Scientist: A phenylalanine stands out on one of the target's helices, between a pair of methionines and a cluster of charged side chains. The target is a formylmethanofuran dehydrogenase subunit E domain-containing protein from a Thermoprotei archaeon.

Its sequence: MLSPEEAVKFHGHAGPFLAWGYRAGRLATEKLKPNGIKEMSCVAKLPLEIPYTCIVDGVQAGSCCTLGKQNLKVEPGDEVELTFKCNGRILKVAPALDLKRLLLRHGKREAYKFVMKMSENMLFRVVEENGR

The starting design, a helical minibinder: HHRRRFRRRLRRIRRAIISRLFDILAQILETADERIRNDPELRKRIIDLLLDLSEAVSDFFEALERQ

Predicted structure:
């Protein structure tokens, strides 16, 4: 797992979609507590265009889920929804706020800082499902 | 010199105010009636209203920066 600073270097710049994906990965890791780097998986449903796809870099930096290990997959969707699975537990995570609106009004750097500081209540709608 | 320092100071103050507004909203959502916490449409409306307020704050500080 990367630090926030390392995530920005990996991605190339600071932005709110990177930050949101990063924090979603941290949330899932803390809630599902995988014991190894392949125990948790993520399916990221999102529009296949920038800036939405920047979430994928965030998830990779903030969790053990990566495209290269194939425990992260990206699917097209009209809205952002991340589905994390670990040991029969399922955590669905979606934005609680309009990230594009935040980006357009405040710019990449300021919106990044806001997302990194916001509480989870501001960032995420979370549904936890057990089994299936 | 003075204009650059002034503008940097205003941007810091703006950022602090907006961050505080987001903290206040998070408290409201955490302590709200369970009906509000669990109603996704109402949560969205409340968050959208705060985004409107943050934009108004930014507009105010942008006007000050042009002074």
């Amino acid at each position: 797992m990367l630090s926030p600073e390392e995530a920005v270097k990996f991605h190339g710049h600071a932005g709110p979609f990177l930050a949101w994906g990063y924090r979603a990965g941290r949330l899932a890791t803390e809630k599902l507590k995988p014991n190894g780097i392949k125990e948790m998986s993520c399916v990221a449903k999102l529009p296949l265009e920038i800036p939405y796809t920047c979430i994928v870099d965030g998830v990779q930096a903030g969790s053990c889920c990566t495209l290269g290990k194939q425990n992260l997959k990206v699917e097209p969707g009209d809205e952002v929804e991340l589905t994390f699975k670990c040991n029969g537990r399922i955590l669905k995570v979606a934005p609680a706020l309009d990230l594009k609106r935040l980006l357009l009004r405040h710019g990449k750097r300021e919106a990044y800082k806001f997302v990194m500081k916001m509480s989870e209540n501001m960032l995420f709608r979370v549904v936890e499902e057990n089994g299936r | 010199h003075h204009r650059r320092r002034f503008r940097r100071r205003l941007r810091r103050i703006r950022r602090a105010i907006i961050s505080r507004l987001f903290d206040i909203l998070a408290q409201i959502l955490e302590t709200a009636d369970e009906r509000i916490r669990n109603d996704p449409e109402l949560r969205k409306r409340i968050i959208d209203l705060l985004l409107d307020l943050s934009e108004a704050v930014s507009d105010f500080f942008e006007a000050l920066e042009r002074q």

Colleague: That phenylalanine is Phe114. Here, residues numbered 96 and above are the target's, and lower numbers are the binder's. Every complex is a model, and every binding outcome is a prediction drawn from it, not a measurement. The starting design is the current lead.

Scientist: The first variant has leucine in place of Glu30, which hydrogen-bonds to Asn121, and asparagine in place of Ser54, which grazes His106. Which way does affinity shift?

Colleague: Sharply downward, by prediction. No reliable bound arrangement emerges, so I can't separate the lost hydrogen bond from the larger side chain at 54.

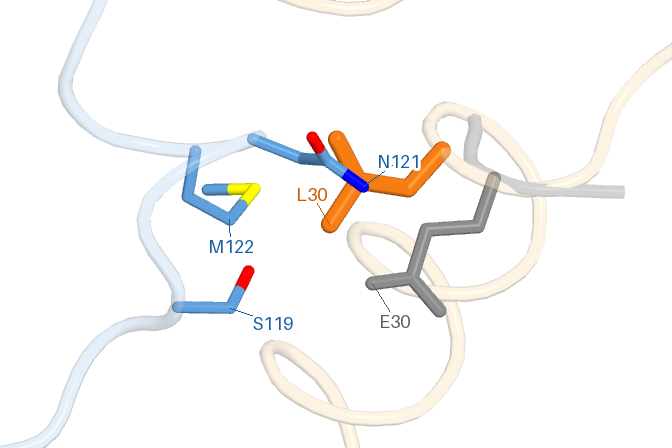
Leucine in place of Glu30, overlaid on the earlier pose near Asn121, with the old side chain gray, the new one orange and target residues blue. Each close-up shows one of several predicted models, with close polar atoms joined by dashes; the text goes by what most predictions agree on, which may be fewer bonds.

Scientist: Phe22, on the binder's first helix, rests against Phe114, Met118 and Met122, while Leu29 skims Asn121. With leucine in place of Phe22 and lysine in place of Leu29, is the binder better, worse or equivalent?

Colleague: A worse binder, predictably enough to leave its modelled position uncertain. Leucine may underfill that hydrophobic patch, though the added charge could also matter.

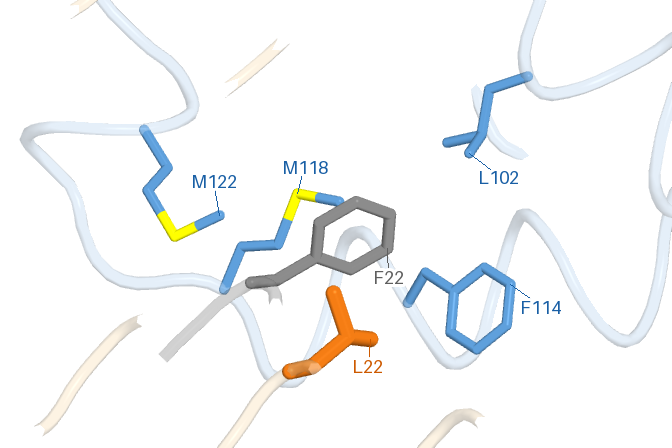
Leucine in place of Phe22, beside Phe114, Met118 and Met122.

Scientist: Ile18 leans on Phe114. Tell me plainly whether valine in place of Ile18, with glycine in place of Ser54 near His106, helps or harms.

Colleague: It harms predicted binding, and the docking is unclear. Valine offers the ring less surface, and glycine may loosen the second helix.

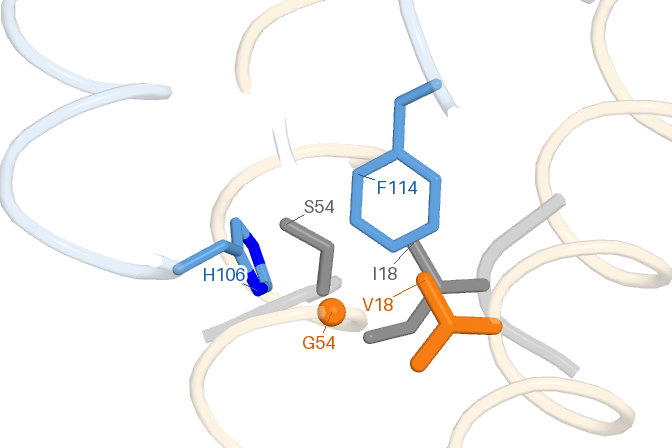
Valine in place of Ile18 and glycine in place of Ser54, with Phe114 and His106.

Scientist: Arg15 forms a salt bridge with Glu110, touches Phe114 and sits near the like-charged Lys113. Asp52 pairs with Arg101. What happens with aspartate in place of Arg15 and glutamate in place of Asp52?

Colleague: Predicted binding deteriorates, with no dependable complex to inspect. Aspartate would face Glu110 with the same charge and is probably too short to cover Phe114.

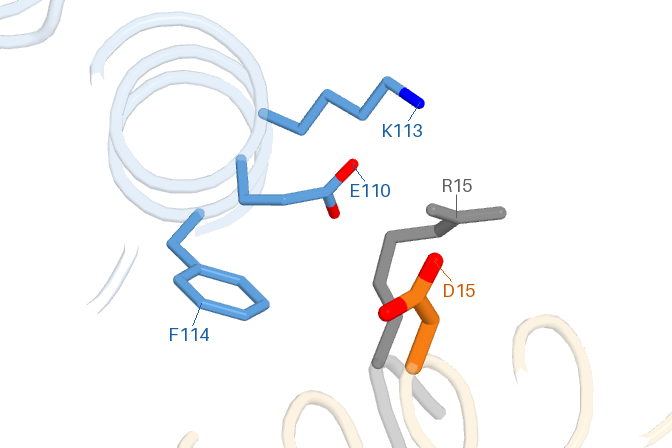
Aspartate in place of Arg15, near Glu110, Lys113 and Phe114.

Scientist: On the second helix, Leu51 lies against Arg101 and Glu62 pairs with Arg105. Does lysine in place of Leu51, with glutamine in place of Glu62, disrupt association?

Colleague: Yes, severely in the prediction, which finds no settled placement. One edit brings positive charge beside an arginine and the other removes an arginine's acidic partner, so both plausibly hurt.

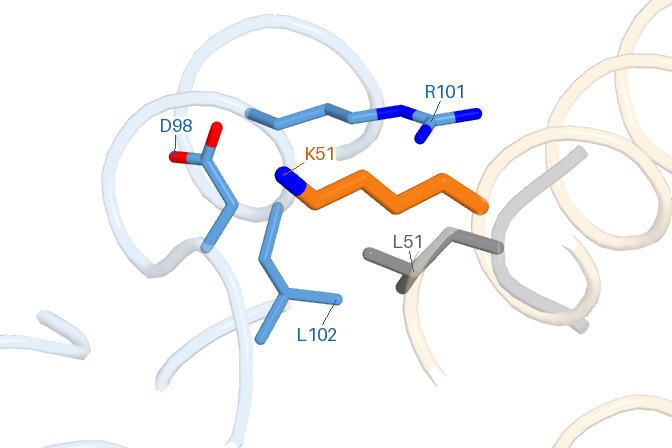
Lysine in place of Leu51, overlaid on the earlier pose near Asp98, Arg101 and Leu102.

Scientist: Ala26 brushes Ser119, Asn121 and Met122, and Glu30 has its hydrogen bond to Asn121. Where does affinity go with glutamate in place of Ala26 and histidine in place of Glu30?

Colleague: Downward, as computed. The geometry is unresolved, but a longer, charged side chain may not fit so close to the target's loop.

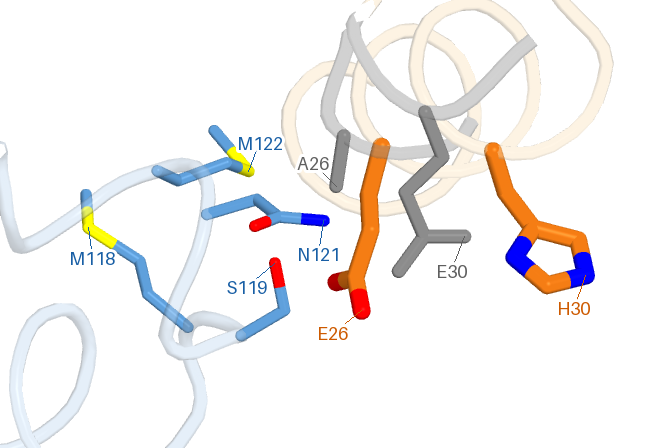
Glutamate in place of Ala26 and histidine in place of Glu30, near Ser119, Asn121 and Met122.

Scientist: Asp23 just reaches Lys117. How do you rate proline in place of Asp23, plus leucine in place of Ala26 by that same loop?

Colleague: A worse binder in the model, with no trustworthy orientation. Proline breaks a helix's backbone hydrogen bonding, and leucine may crowd the loop. Either could be responsible.

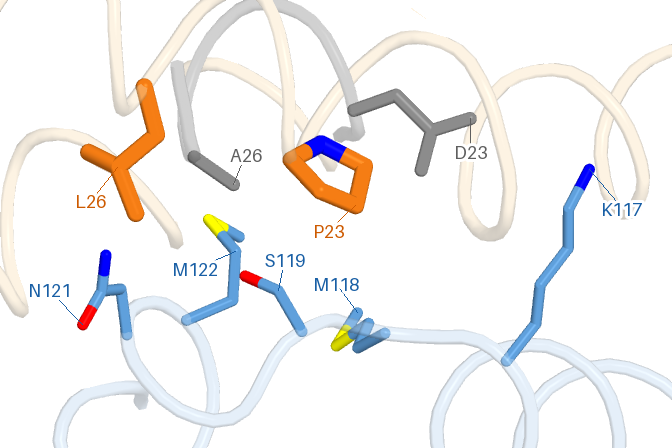
Proline in place of Asp23 and leucine in place of Ala26, overlaid on the earlier pose near Lys117, Ser119 and Met122.

Scientist: Glu55 forms a salt bridge with Arg101 and meets Arg105 through close contact and a backbone hydrogen bond. Does leucine in place of Glu55 help or harm, alongside leucine in place of Ile18 against Phe114?

Colleague: It harms predicted binding badly, leaving no credible complex. I suspect the loss of an acid serving both arginines, though the reshaped side chain at 18 may contribute.

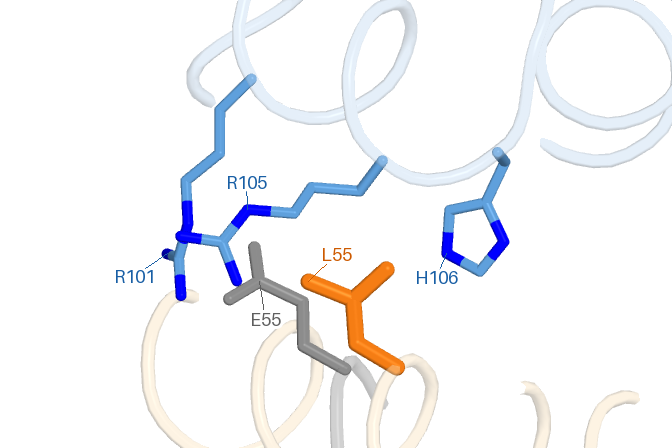
Leucine in place of Glu55, near Arg101, Arg105 and His106.

Scientist: Take leucine in place of Glu30 again, Asn121's partner, now with glutamate in place of Asp59, which pairs with Arg105. What happens to binding?

Colleague: It is predicted to stay about level, so the current lead stands. Leu30 only grazes Asn121, and Glu59 only grazes Arg105. Both original interactions appear dispensable, which points to Asn54 as the likelier trouble in the first variant.

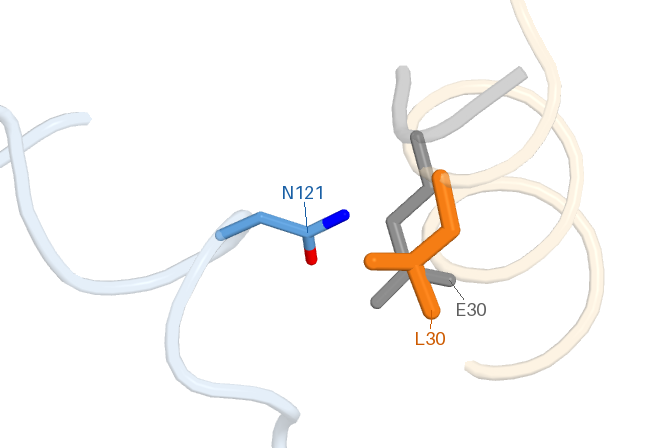
Leucine in place of Glu30, beside Asn121.

Scientist: Arg14 has slight contact with Glu110, and Leu51 sits against Arg101. Is association disrupted by threonine in place of Arg14 and tyrosine in place of Leu51?

Colleague: Yes, the predicted loss is large, and the binder finds no definite seat. With lysine also faring poorly at 51, that spot may need a compact hydrocarbon, though neither edit appears alone.

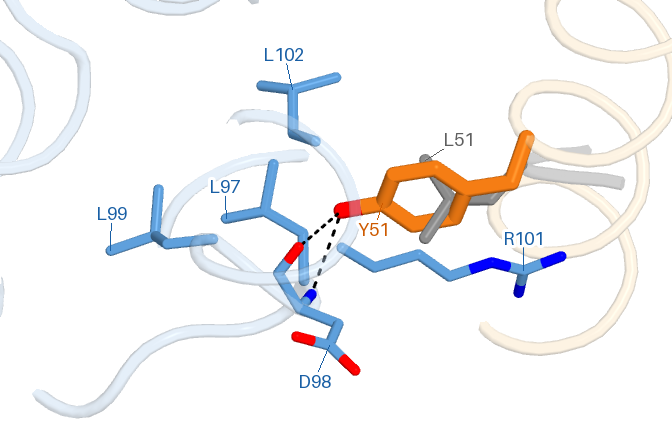
Tyrosine in place of Leu51, near Leu97, Arg101 and Leu102.

Scientist: Back to Phe22 in its hydrophobic patch and Leu29 by Asn121. Which direction does affinity take with methionine in place of Phe22 and histidine in place of Leu29?

Colleague: Predicted affinity drops, and the placement is doubtful. Neither methionine nor leucine supplies a broad, flat ring, which may be what the patch favors. Both variants also alter Leu29, however.

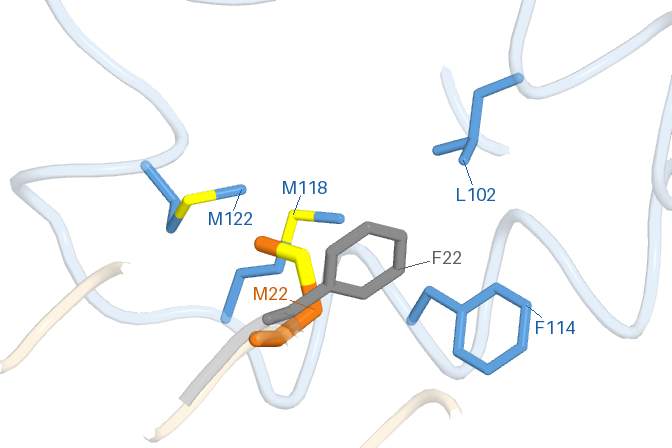
Methionine in place of Phe22, overlaid on the earlier pose near Phe114, Met118 and Met122.

Scientist: Now combine leucine in place of Ala26, beside the loop, with glutamate in place of Asp52, Arg101's partner. Better, worse or equivalent?

Colleague: Worse, says the model, without a firm arrangement. Crowding at 26 could explain it without any proline, but the longer acid at 52 has also appeared in a weaker variant.

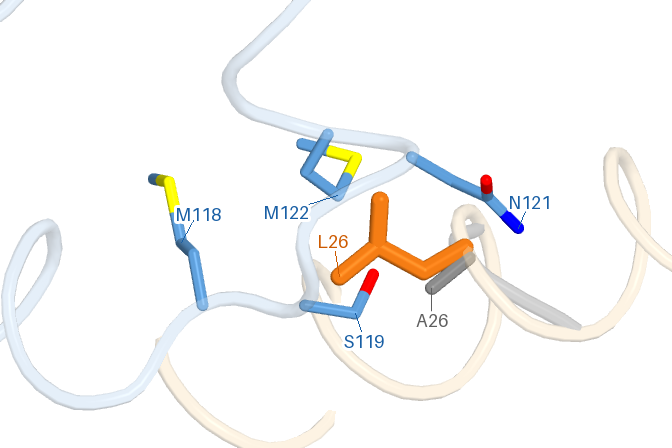
Leucine in place of Ala26, overlaid on the earlier pose near Ser119, Asn121 and Met122.

Scientist: Arg43 hydrogen-bonds to Asn121's backbone, and Ile47 nestles against Ala96 and Leu97. Plainly, do valine in place of Arg43 and tryptophan in place of Ile47 help or harm?

Colleague: They harm computed binding, and the contacts can't be read reliably. Valine's side chain cannot donate that hydrogen bond, and tryptophan may be too bulky for isoleucine's niche.

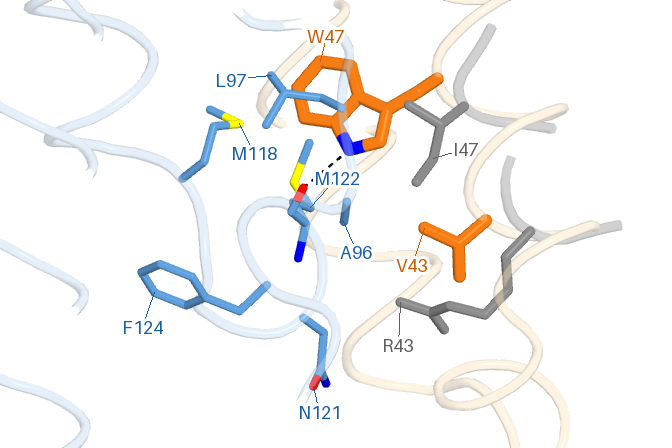
Tryptophan in place of Ile47 and valine in place of Arg43, with Ala96, Leu97 and Asn121.

Scientist: Asp52 and Glu55 both pair with Arg101, and Glu55 also meets Arg105. What follows from serine in place of Asp52 and arginine in place of Glu55?

Colleague: Predicted binding deteriorates steeply, and no convincing complex forms. Removing both acids and adding a positive charge probably turns attraction to those arginines into repulsion.

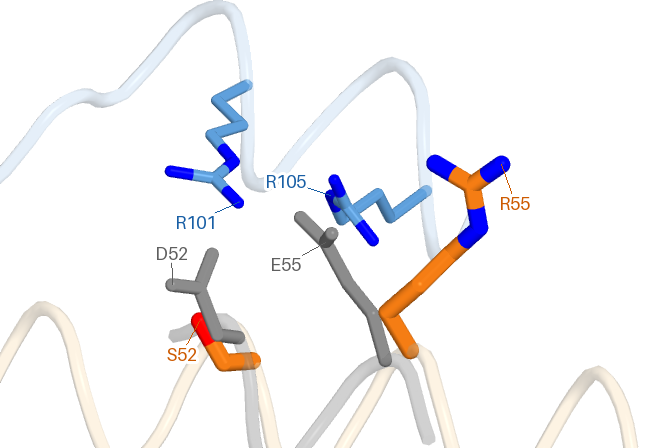
Arginine in place of Glu55 and serine in place of Asp52, facing Arg101 and Arg105.

Scientist: Arg5 and Ile13, on the first helix, have no lasting contact with the target. Do alanine in place of Arg5 and glutamate in place of Ile13 disrupt association?

Colleague: No, they are predicted to promote it, and this becomes the current lead. Neither new residue engages the target, though Ala26 now settles against Met122. The contacts don't really explain the gain. Perhaps less positive charge steadies this arginine-rich helix or suits the basic site.

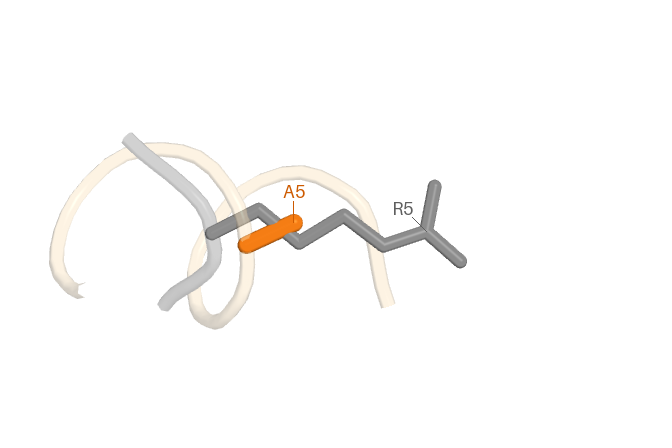
Alanine in place of Arg5, with no target residue close enough to show.

Scientist: In that design, Arg15 lies along Glu110 in a salt bridge, near Lys113, and Asp48 pairs with Arg101. How does affinity shift with alanine in place of Arg15 and serine in place of Asp48?

Colleague: Downward, by prediction. Ala15 hardly reaches Glu110 and Phe114, and Ser48 hardly reaches Arg101. Ile47 gains contact with Met122, but that apparently can't offset the lost surface and charge pairing.

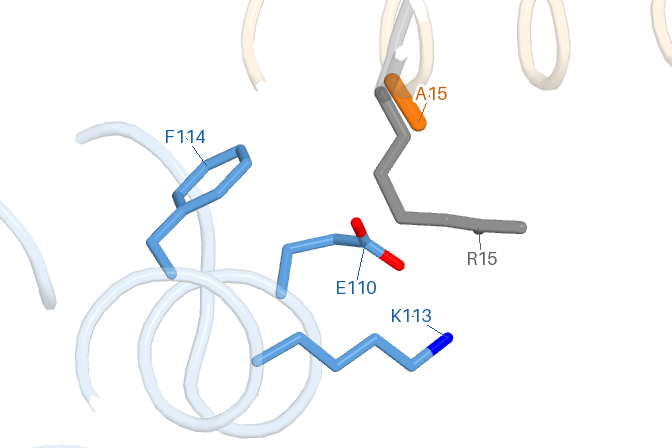
Alanine in place of Arg15, near Glu110, Lys113 and Phe114.

Scientist: Evaluate serine in place of Ala26, now against Met122, with leucine in place of Glu55, which sits by both arginines.

Colleague: A far worse binder, as modelled, with no clear docking. Every variant that gives up Glu55 falls heavily, whatever accompanies it, so that acid is the main suspect.

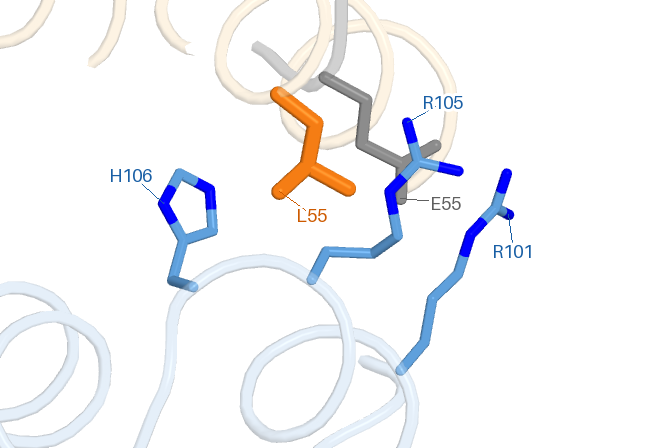
Leucine in place of Glu55, beside Arg101, Arg105 and His106.

Scientist: Arg15 still pairs with Glu110 near Lys113, and Ala26 still touches Met122. Do phenylalanine in place of Arg15 and glycine in place of Ala26 help or harm?

Colleague: They help predicted binding greatly, and this is now the current lead. Phe15 spreads across Glu110, Lys113 and Phe114, while Gly26 just skims Ser119 and Met122. Phe22 gains Leu102, and Asp48 loses its salt bridge to Arg101.

The ring probably covers surface that aspartate and alanine cannot, without arginine's repulsion from Lys113. Glycine may let the helix sit closer, so I can't divide the credit.

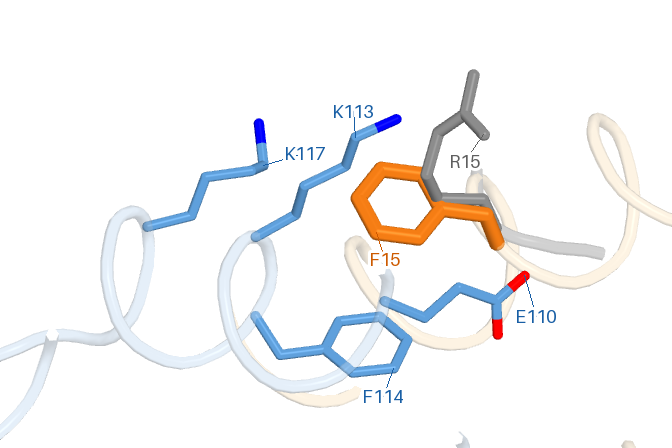
Phenylalanine in place of Arg15, with Glu110, Lys113, Phe114 and Lys117.

Scientist: Leu25 presses on Met122, and Glu30 now only brushes Asn121. What happens with alanine in place of Leu25 and lysine in place of Glu30?

Colleague: Predicted binding improves, and both edits join the current lead. Ala25 still meets Met122, and Lys30 only brushes Asn121. Leu51 gains Leu97, while Leu50 loses Met122. A smaller residue at 25 may let the helices reseat, but the contacts don't settle the cause.

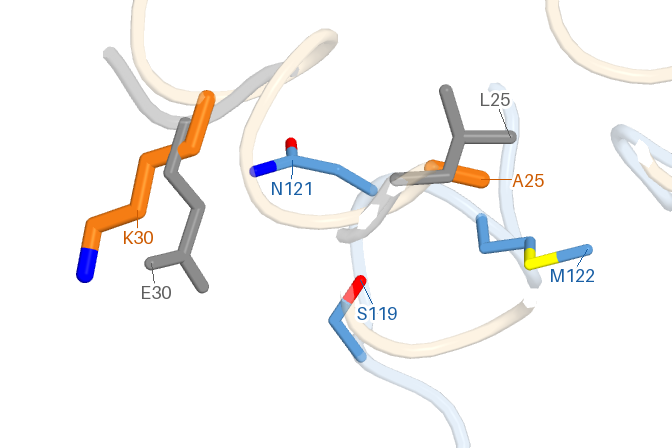
Alanine in place of Leu25 and lysine in place of Glu30, near Ser119, Asn121 and Met122.

Scientist: Which design is best overall?

Colleague: That last one, predicted to bind far better than the start, with a confidently modelled interface. It carries Ala5, Glu13, Phe15, Ala25, Gly26 and Lys30.

Its sequence: HHRRAFRRRLRRERFAIISRLFDIAGQILKTADERIRNDPELRKRIIDLLLDLSEAVSDFFEALERQ

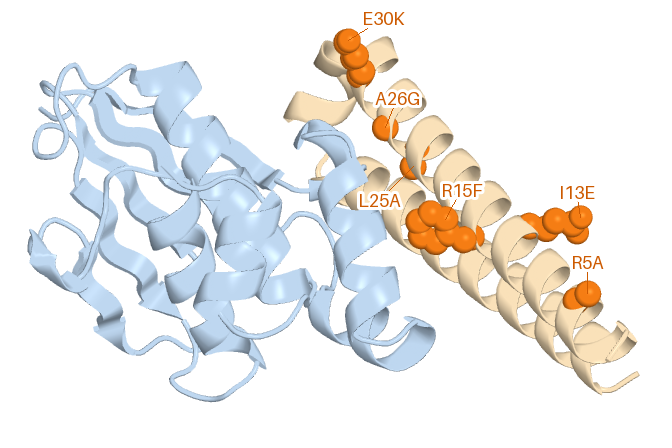
The final complex, with the target pale blue, the binder pale orange and the changed side chains as orange spheres.

Scientist: So what does this target want from a binder?

Colleague: The predictions favor a hydrophobic first helix facing the target. Phe15, Ile18 and Phe22 gather around Phe114, with Phe22 also reaching Leu102, Met118 and Met122. Small residues suit positions 25 and 26, Leu29 covers Asn121 and Met122, and Arg14 pairs with Glu110 at the edge.

On the second helix, they favor Arg43 hydrogen-bonding to the backbone of Asn121 and Phe124, and medium-sized hydrocarbons at 47 and 51 against Leu97. Acids face the arginines: Asp52 and especially Glu55 for Arg101, with Asp59 and Glu62 for Arg105. Positions 30 and 59 seem more forgiving.

Because the edits come in pairs, individual assignments remain inferences. Still, the predictions argue against losing the acid at 55, adding positive charge near Arg101, dropping the ring at 22, placing short side chains at 15, replacing Ser54, putting proline mid-helix, or adding bulk at 26, 47 or 51.